User: The target is a BolA family transcriptional regulator: MVQPAAVEAAIQRAIPDAVVTVEDLTGGGDHLQVSVTSSAFSGLSRIRQHQMVYAALQQELASEAIHALALNTTVPADQPTD

The starting antibody Fv, numbered sequentially along its heavy (HC) and light (LC) chains, is: VH: QVQLQESGPGLVKPSETLSLTCTVSGGSINPDRHELGWIRQPPGKGLEWIGSISYGGRTDYNPSLKSRVTISVDTSKNQFSLKMNSMTAADTAVYYCARIPDIFGGLLSAGDDDYRDYWGQGTLVTVSS VL: QSALTQPPSVSGAPGQRVAISCTGSSAYLSAGNFVHWYQQLPRTAPKLLIYGDEERASGVPDRFSGSQSGTSASLVITGLQPEDEADYFCQSDPNAIRLRVFGTGTKVTVL

All structures and binding effects here are computed, not measured.

What do HC Tyr55Phe and HC Tyr115Glu do? HC Tyr55 hydrogen-bonds to the target's Gln58 and rests against it and Ala62; HC Tyr115 hydrogen-bonds to the target's Arg48 and Gln51.

Advisor: Predicted affinity hardly changes, so the start remains the reference, the best design so far. HC Phe55 keeps the packing without the hydrogen bond, while HC Glu115 makes no lasting contact. Those bonds appear dispensable here.

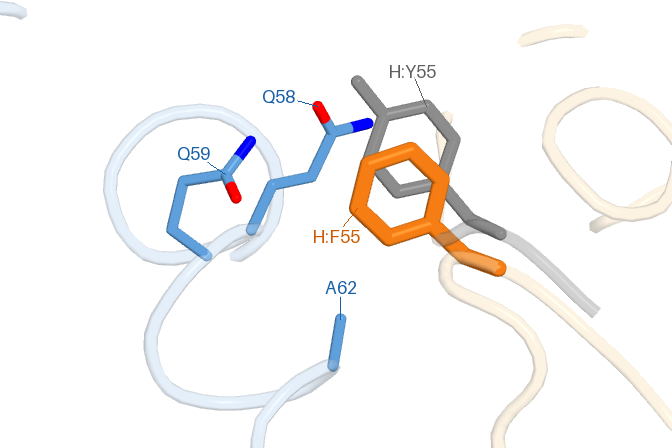
HC Tyr55Phe, old side chain gray and new orange, beside target Gln58, Gln59 and Ala62 in blue. The close-ups each come from a single predicted structure, whose polar contacts are dashed; some don't hold up in repeat predictions, and the text doesn't count them.

User: And LC Tyr51Phe with LC Gly52Ile? The tyrosine lies against target Ile47 and hydrogen-bonds to Arg48; the glycine grazes Ile47.

Advisor: This mutant is a far poorer predicted binder, with no reliable placement on the target. Either the missing hydroxyl or crowding at LC 52 could be responsible.

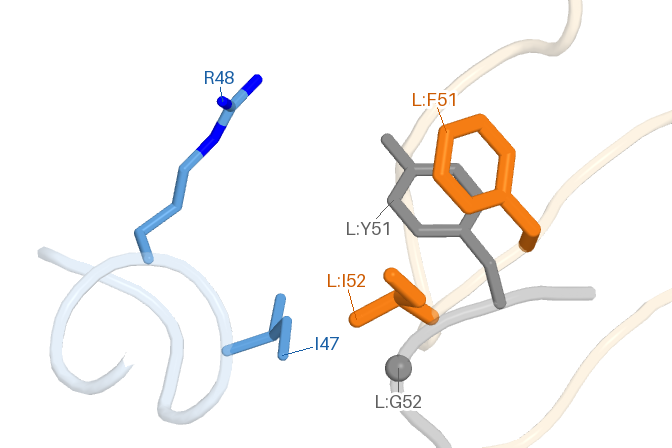
LC Tyr51Phe and LC Gly52Ile with target Ile47 and Arg48.

User: LC Asp53 forms a salt bridge with target Arg46, and LC Asn95 hydrogen-bonds to target Tyr54. What about LC Asp53Asn with LC Asn95Tyr?

Advisor: Predicted affinity falls. LC Asn53 only brushes Arg46, and LC Tyr95 meets Tyr54 without a hydrogen bond. Losing the charge pair is a plausible cause, though either replacement may contribute.

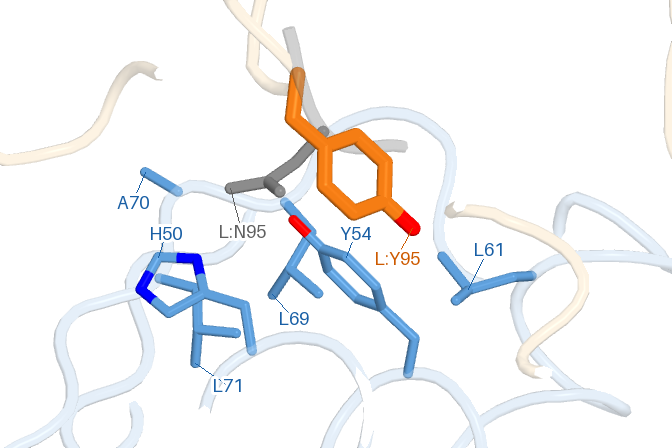
LC Asn95Tyr among target His50, Tyr54 and Leu69.

User: How about LC Ser30Gly and LC Arg98Asn? The serine skims target Arg46; the arginine has no stable partner.

Advisor: The predicted effect is neutral. LC Asn98 grazes target His67 and LC Gly30 still skims Arg46. New contacts from HC Ile103 and HC Phe104 may offset packing lost by LC Ala96.

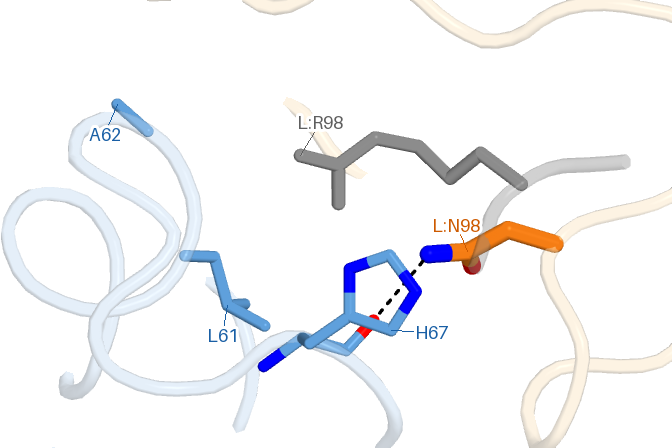
LC Arg98Asn near target Leu61, Ala62 and His67.

User: What of HC Leu108Trp with HC Tyr115Lys? The leucine brushes target Gln51, while the tyrosine bonds to Gln51 and Arg48.

Advisor: Predicted affinity stays level. HC Trp108 packs against Gln51, perhaps compensating for the lost bonds and for HC Lys115 putting positive charge beside Arg48.

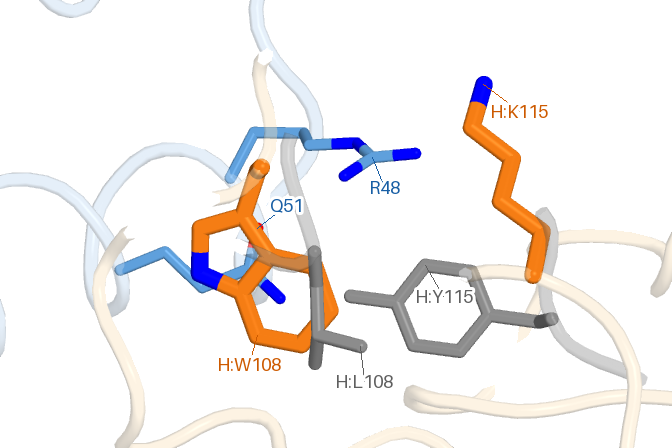
HC Leu108Trp and HC Tyr115Lys with target Arg48 and Gln51.

User: And HC Gly105Ala with LC Arg98Thr? The glycine's backbone hydrogen-bonds to target Gln58; the arginine is unengaged.

Advisor: This is an equivalent predicted binder. Neither new residue holds the target, and LC Tyr51 loses its bond to target Arg48, suggesting that neither lost bond is essential.

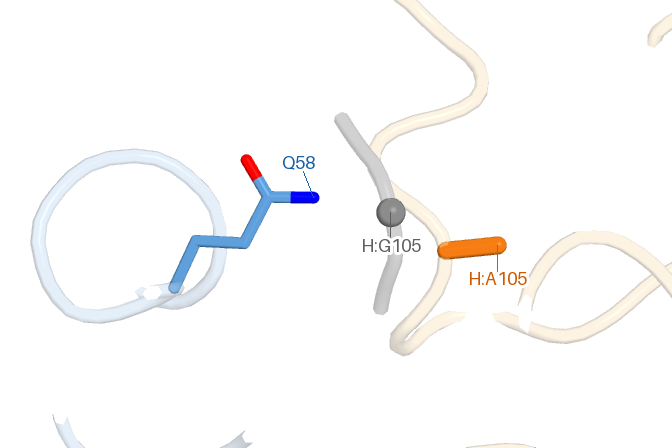
HC Gly105Ala beside target Gln58.

User: HC Ile103 packs against target Ile47, which LC Gly52 just reaches. What happens with HC Ile103Leu and LC Gly52Arg?

Advisor: Predicted affinity falls sharply, and no dependable complex emerges. Leucine is a conservative replacement, so suspicion rests on the arginine, which brings bulk and positive charge toward an arginine-rich target helix.

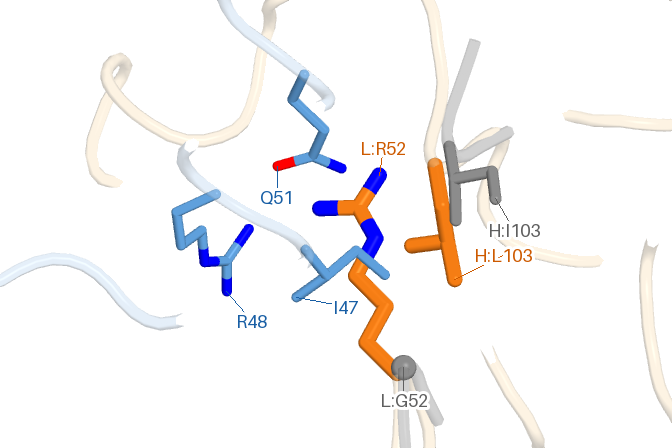
HC Ile103Leu and LC Gly52Arg, overlaid on the reference pose, with target Ile47, Arg48 and Gln51.

User: What about HC Tyr55Ser with HC Ile103Phe? The tyrosine contacts target Gln58 and Ala62, the isoleucine target Ile47.

Advisor: The mutant is a better predicted binder and becomes the reference. HC Phe103 still rests on Ile47, while HC Ser55 merely skims target Ala62 and Glu64. The ring may cover the hydrophobic Ile47 more fully, but the two replacements cannot be judged separately.

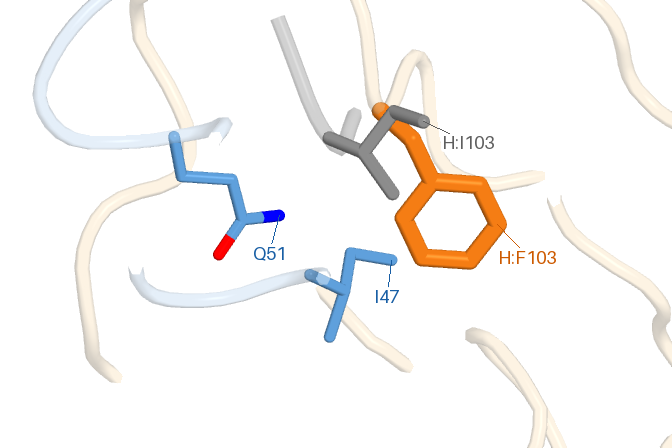
HC Ile103Phe with target Ile47 and Gln51.

User: From there, what do HC Phe103Val and LC Gly52Leu do? Both old residues touch target Ile47, the glycine only faintly.

Advisor: The predicted effect is strongly negative, leaving no trustworthy pose. Valine offers less surface, but the feature shared with the earlier collapses is a side chain at LC 52, where space is probably tight.

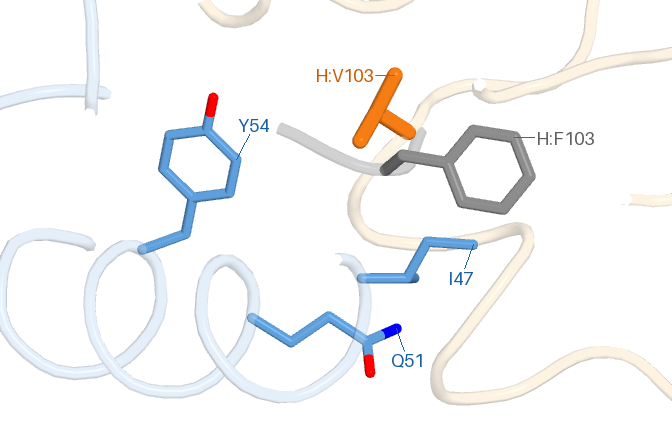
HC Phe103Val with target Ile47, Gln51 and Tyr54.

User: And HC Leu108Ile with LC Gly32Ala? The leucine lightly touches target Gln51, the glycine target Arg46 and Leu71.

Advisor: Predicted affinity is essentially unchanged. HC Ile108 settles against target Ala55, and LC Ala32 adds a glancing contact with target Ala70, apparently too little to matter.

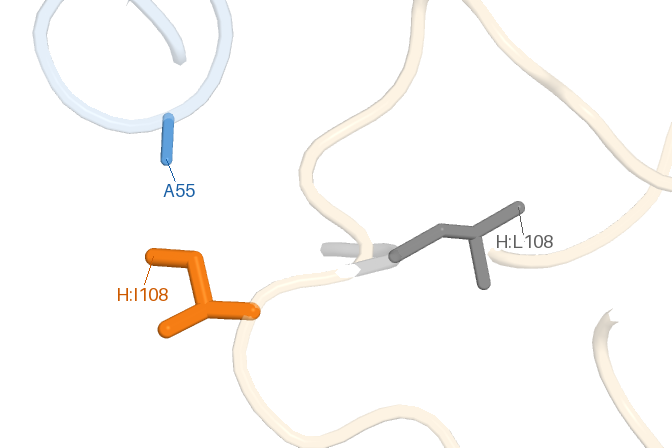
HC Leu108Ile near target Ala55, with the old binder overlaid on the new pose.

User: What about HC Phe103Met and HC Ser109Ile? The ring sits on target Ile47; the serine has no persistent contact.

Advisor: This is a poorer predicted binder. The pose shifts: HC Met103 scarcely reaches Ile47, HC Ile109 meets target Gln58, and HC Leu108 meets target Tyr54. Flexible methionine may seat the loop less well, or the isoleucine may displace it.

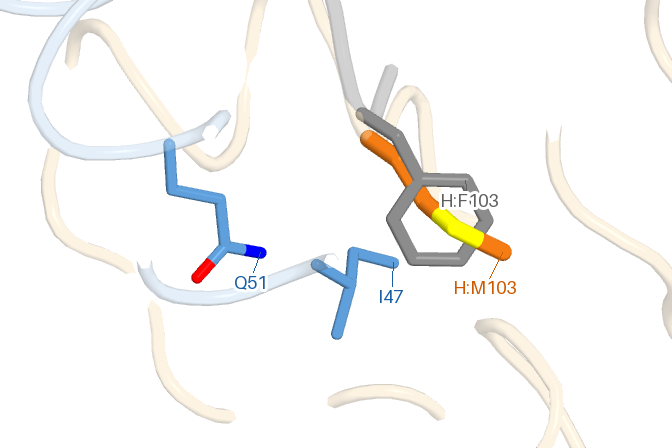
HC Phe103Met beside target Ile47 and Gln51.

User: HC Leu107 leans on target Gln58, and LC Asn95 now only brushes target Tyr54, Ala68 and Leu69. How do HC Leu107Asn and LC Asn95Thr fare?

Advisor: Predicted affinity rises, and both enter the reference. HC Asn107 adds a hydrogen bond to Gln58, while LC Thr95 stays in light contact. HC Ala110 and LC Glu55 gain packing against target Arg48, and LC Tyr51 against target Ile47. An amide plausibly suits glutamine better than leucine does, though the threonine may share the credit.

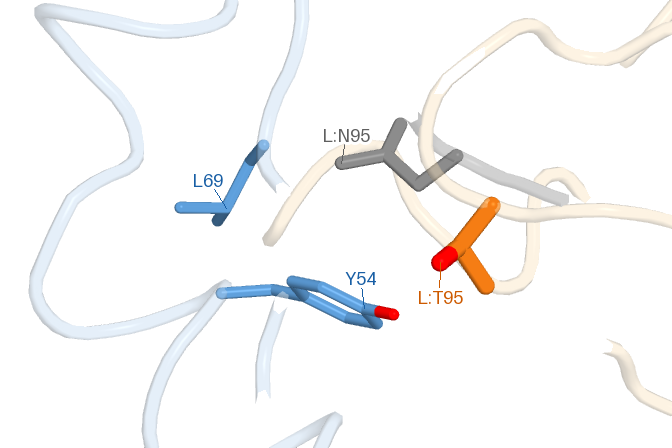
LC Asn95Thr with target Tyr54 and Leu69.

User: And HC Asn107Asp with LC Gly52Asn? The old asparagine bonds to target Gln58; the glycine still grazes target Ile47.

Advisor: Predicted affinity falls steeply, with no credible docking arrangement. The new charge may contribute, but hydrophobic, charged and polar replacements at LC 52 all accompany collapse. That suggests a need for glycine's size or backbone flexibility.

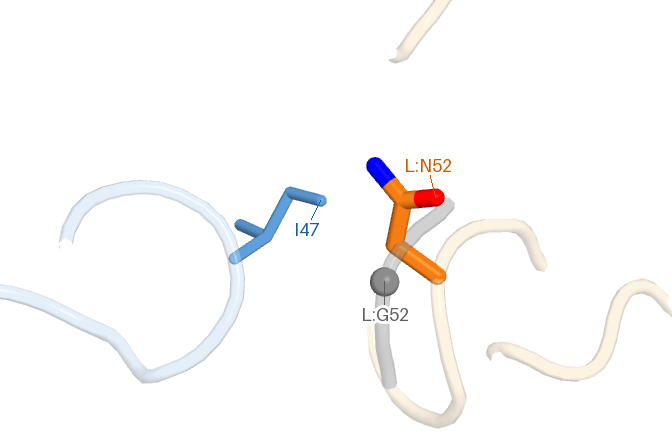
LC Gly52Asn beside target Ile47.

User: What of HC Arg58Ser and HC Gly106Tyr? The arginine salt-bridges target Glu64 and bonds to His67's backbone; the glycine skims target Tyr54, Ala55 and Gln58.

Advisor: The predicted effect is negative. HC Ser58 hardly reaches Glu64, and the recently gained packing around target Ile47 and Arg48 disappears. HC Tyr106 lies against Gln58, probably a poor trade for the salt bridge.

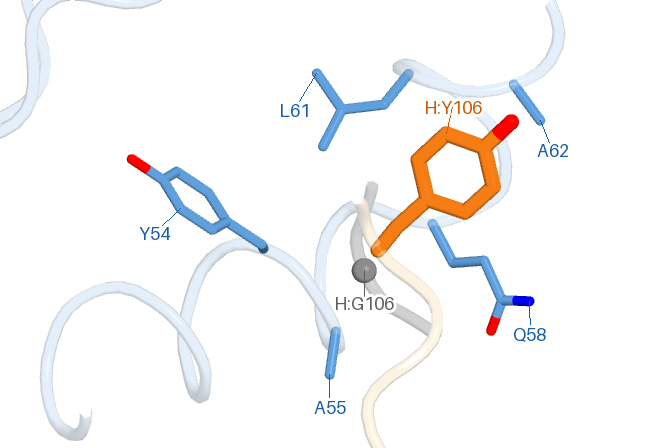
HC Gly106Tyr among target Tyr54, Ala55 and Gln58.

User: How about HC Leu108Pro with LC Phe34Leu? The leucine brushes target Gln51; the phenylalanine spans target Arg46, Ile47 and His50.

Advisor: A poorer predicted binder results. LC Leu34 retains only Ile47, HC Pro108 has no steady partner, and packing on target Arg48 and Glu64 thins. Leucine likely cannot match the ring's reach, and proline may distort its loop.

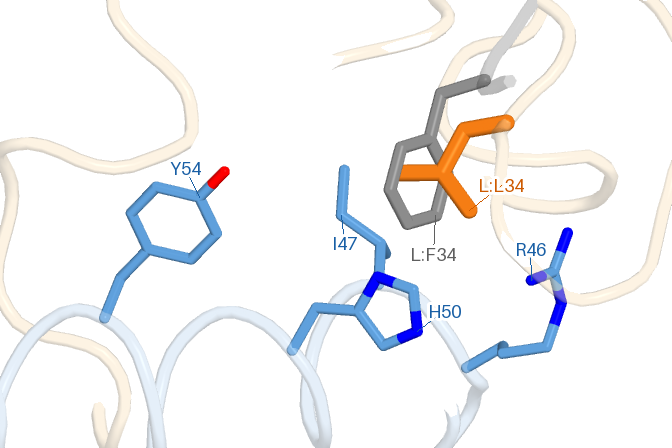
LC Phe34Leu with target Arg46, Ile47, His50 and Tyr54.

User: What about HC Asp114Tyr and LC Gly32Thr? Neither old residue consistently touches the target in the reference.

Advisor: The predicted effect is positive, making this mutant the reference. LC Thr32 packs against target Ala70 and Leu71, while HC Tyr114 stays unengaged. HC Phe103 trades its packing on target Ile47 for a backbone bond to Gln51, and HC Phe104 reaches target His50. Threonine probably fills space beside the target strand, although an indirect effect from HC 114 is possible.

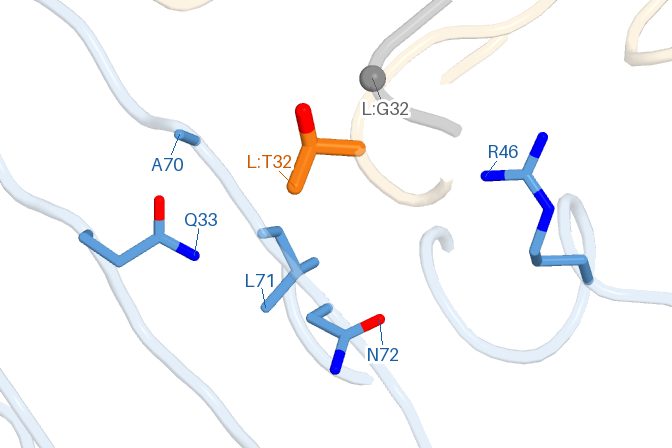
LC Gly32Thr near target Arg46, Ala70 and Leu71.

User: And LC Ala31Pro with LC Thr32Ser? The alanine's backbone bonds to target Arg46; the threonine covers target Ala70 and Leu71.

Advisor: Predicted affinity falls. LC Pro31 keeps the bond, and LC Ser32 stays on Ala70 but swaps packing on Leu71 for a bond to its backbone. HC Phe104 loses target Ile47 and His50, though HC Phe103 regains Ile47. Threonine's methyl may matter, or proline may strain the loop.

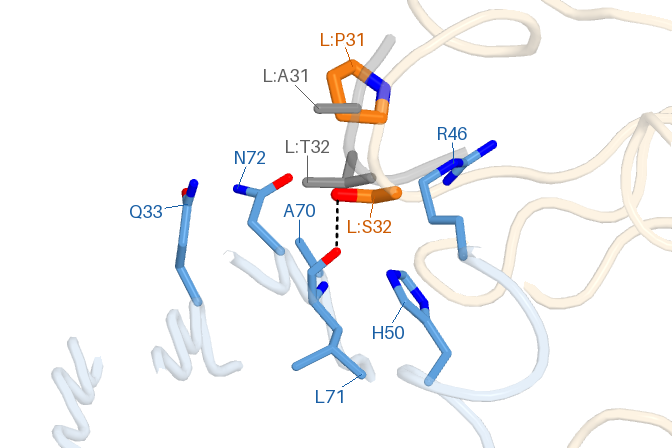
LC Ala31Pro and LC Thr32Ser near target Arg46, Ala70 and Leu71.

User: Which design comes out best, and what does this target want?

Advisor: The best carries HC Tyr55Ser, HC Ile103Phe, HC Leu107Asn, HC Asp114Tyr, LC Gly32Thr and LC Asn95Thr, and is a far better predicted binder than the start: VH: QVQLQESGPGLVKPSETLSLTCTVSGGSINPDRHELGWIRQPPGKGLEWIGSISSGGRTDYNPSLKSRVTISVDTSKNQFSLKMNSMTAADTAVYYCARIPDFFGGNLSAGDDYYRDYWGQGTLVTVSS VL: QSALTQPPSVSGAPGQRVAISCTGSSAYLSATNFVHWYQQLPRTAPKLLIYGDEERASGVPDRFSGSQSGTSASLVITGLQPEDEADYFCQSDPTAIRLRVFGTGTKVTVL

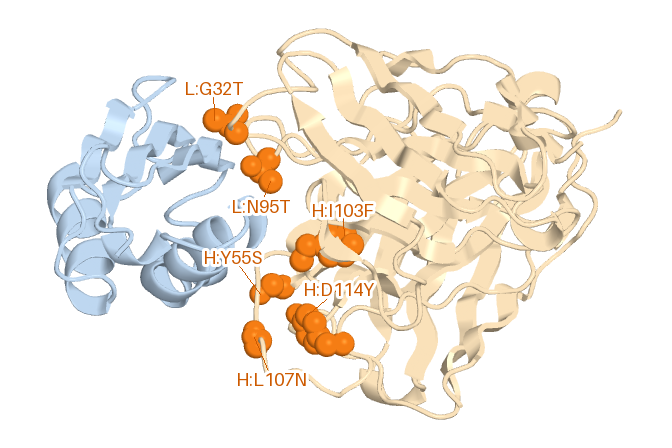
The final complex, target pale blue and binder pale orange, with side chains that differ from the start as orange spheres.

The predictions favor aromatic rings, LC Phe34 and HC Phe104, against the target helix bearing Ile47, His50 and Tyr54. Complementary charges surround them: LC Asp53 and LC Glu55 pair with target Arg46 and Arg48, and HC Arg58 and LC Arg98 with target Glu64. The backbones of LC Ala31 and LC Asn33 also hold Arg46.

They also favor phenylalanine at HC 103, a neutral amide at HC 107, and small branched threonines at LC 32 and LC 95 along the target's Leu69 to Leu71 strand, although each arrives with a second replacement. HC 55 and HC 115 appear tolerant.

Above all, the predictions favor keeping glycine at LC 52. They also argue against removing the charges at LC 53 and HC 58, or the rings at LC 34 and HC 103.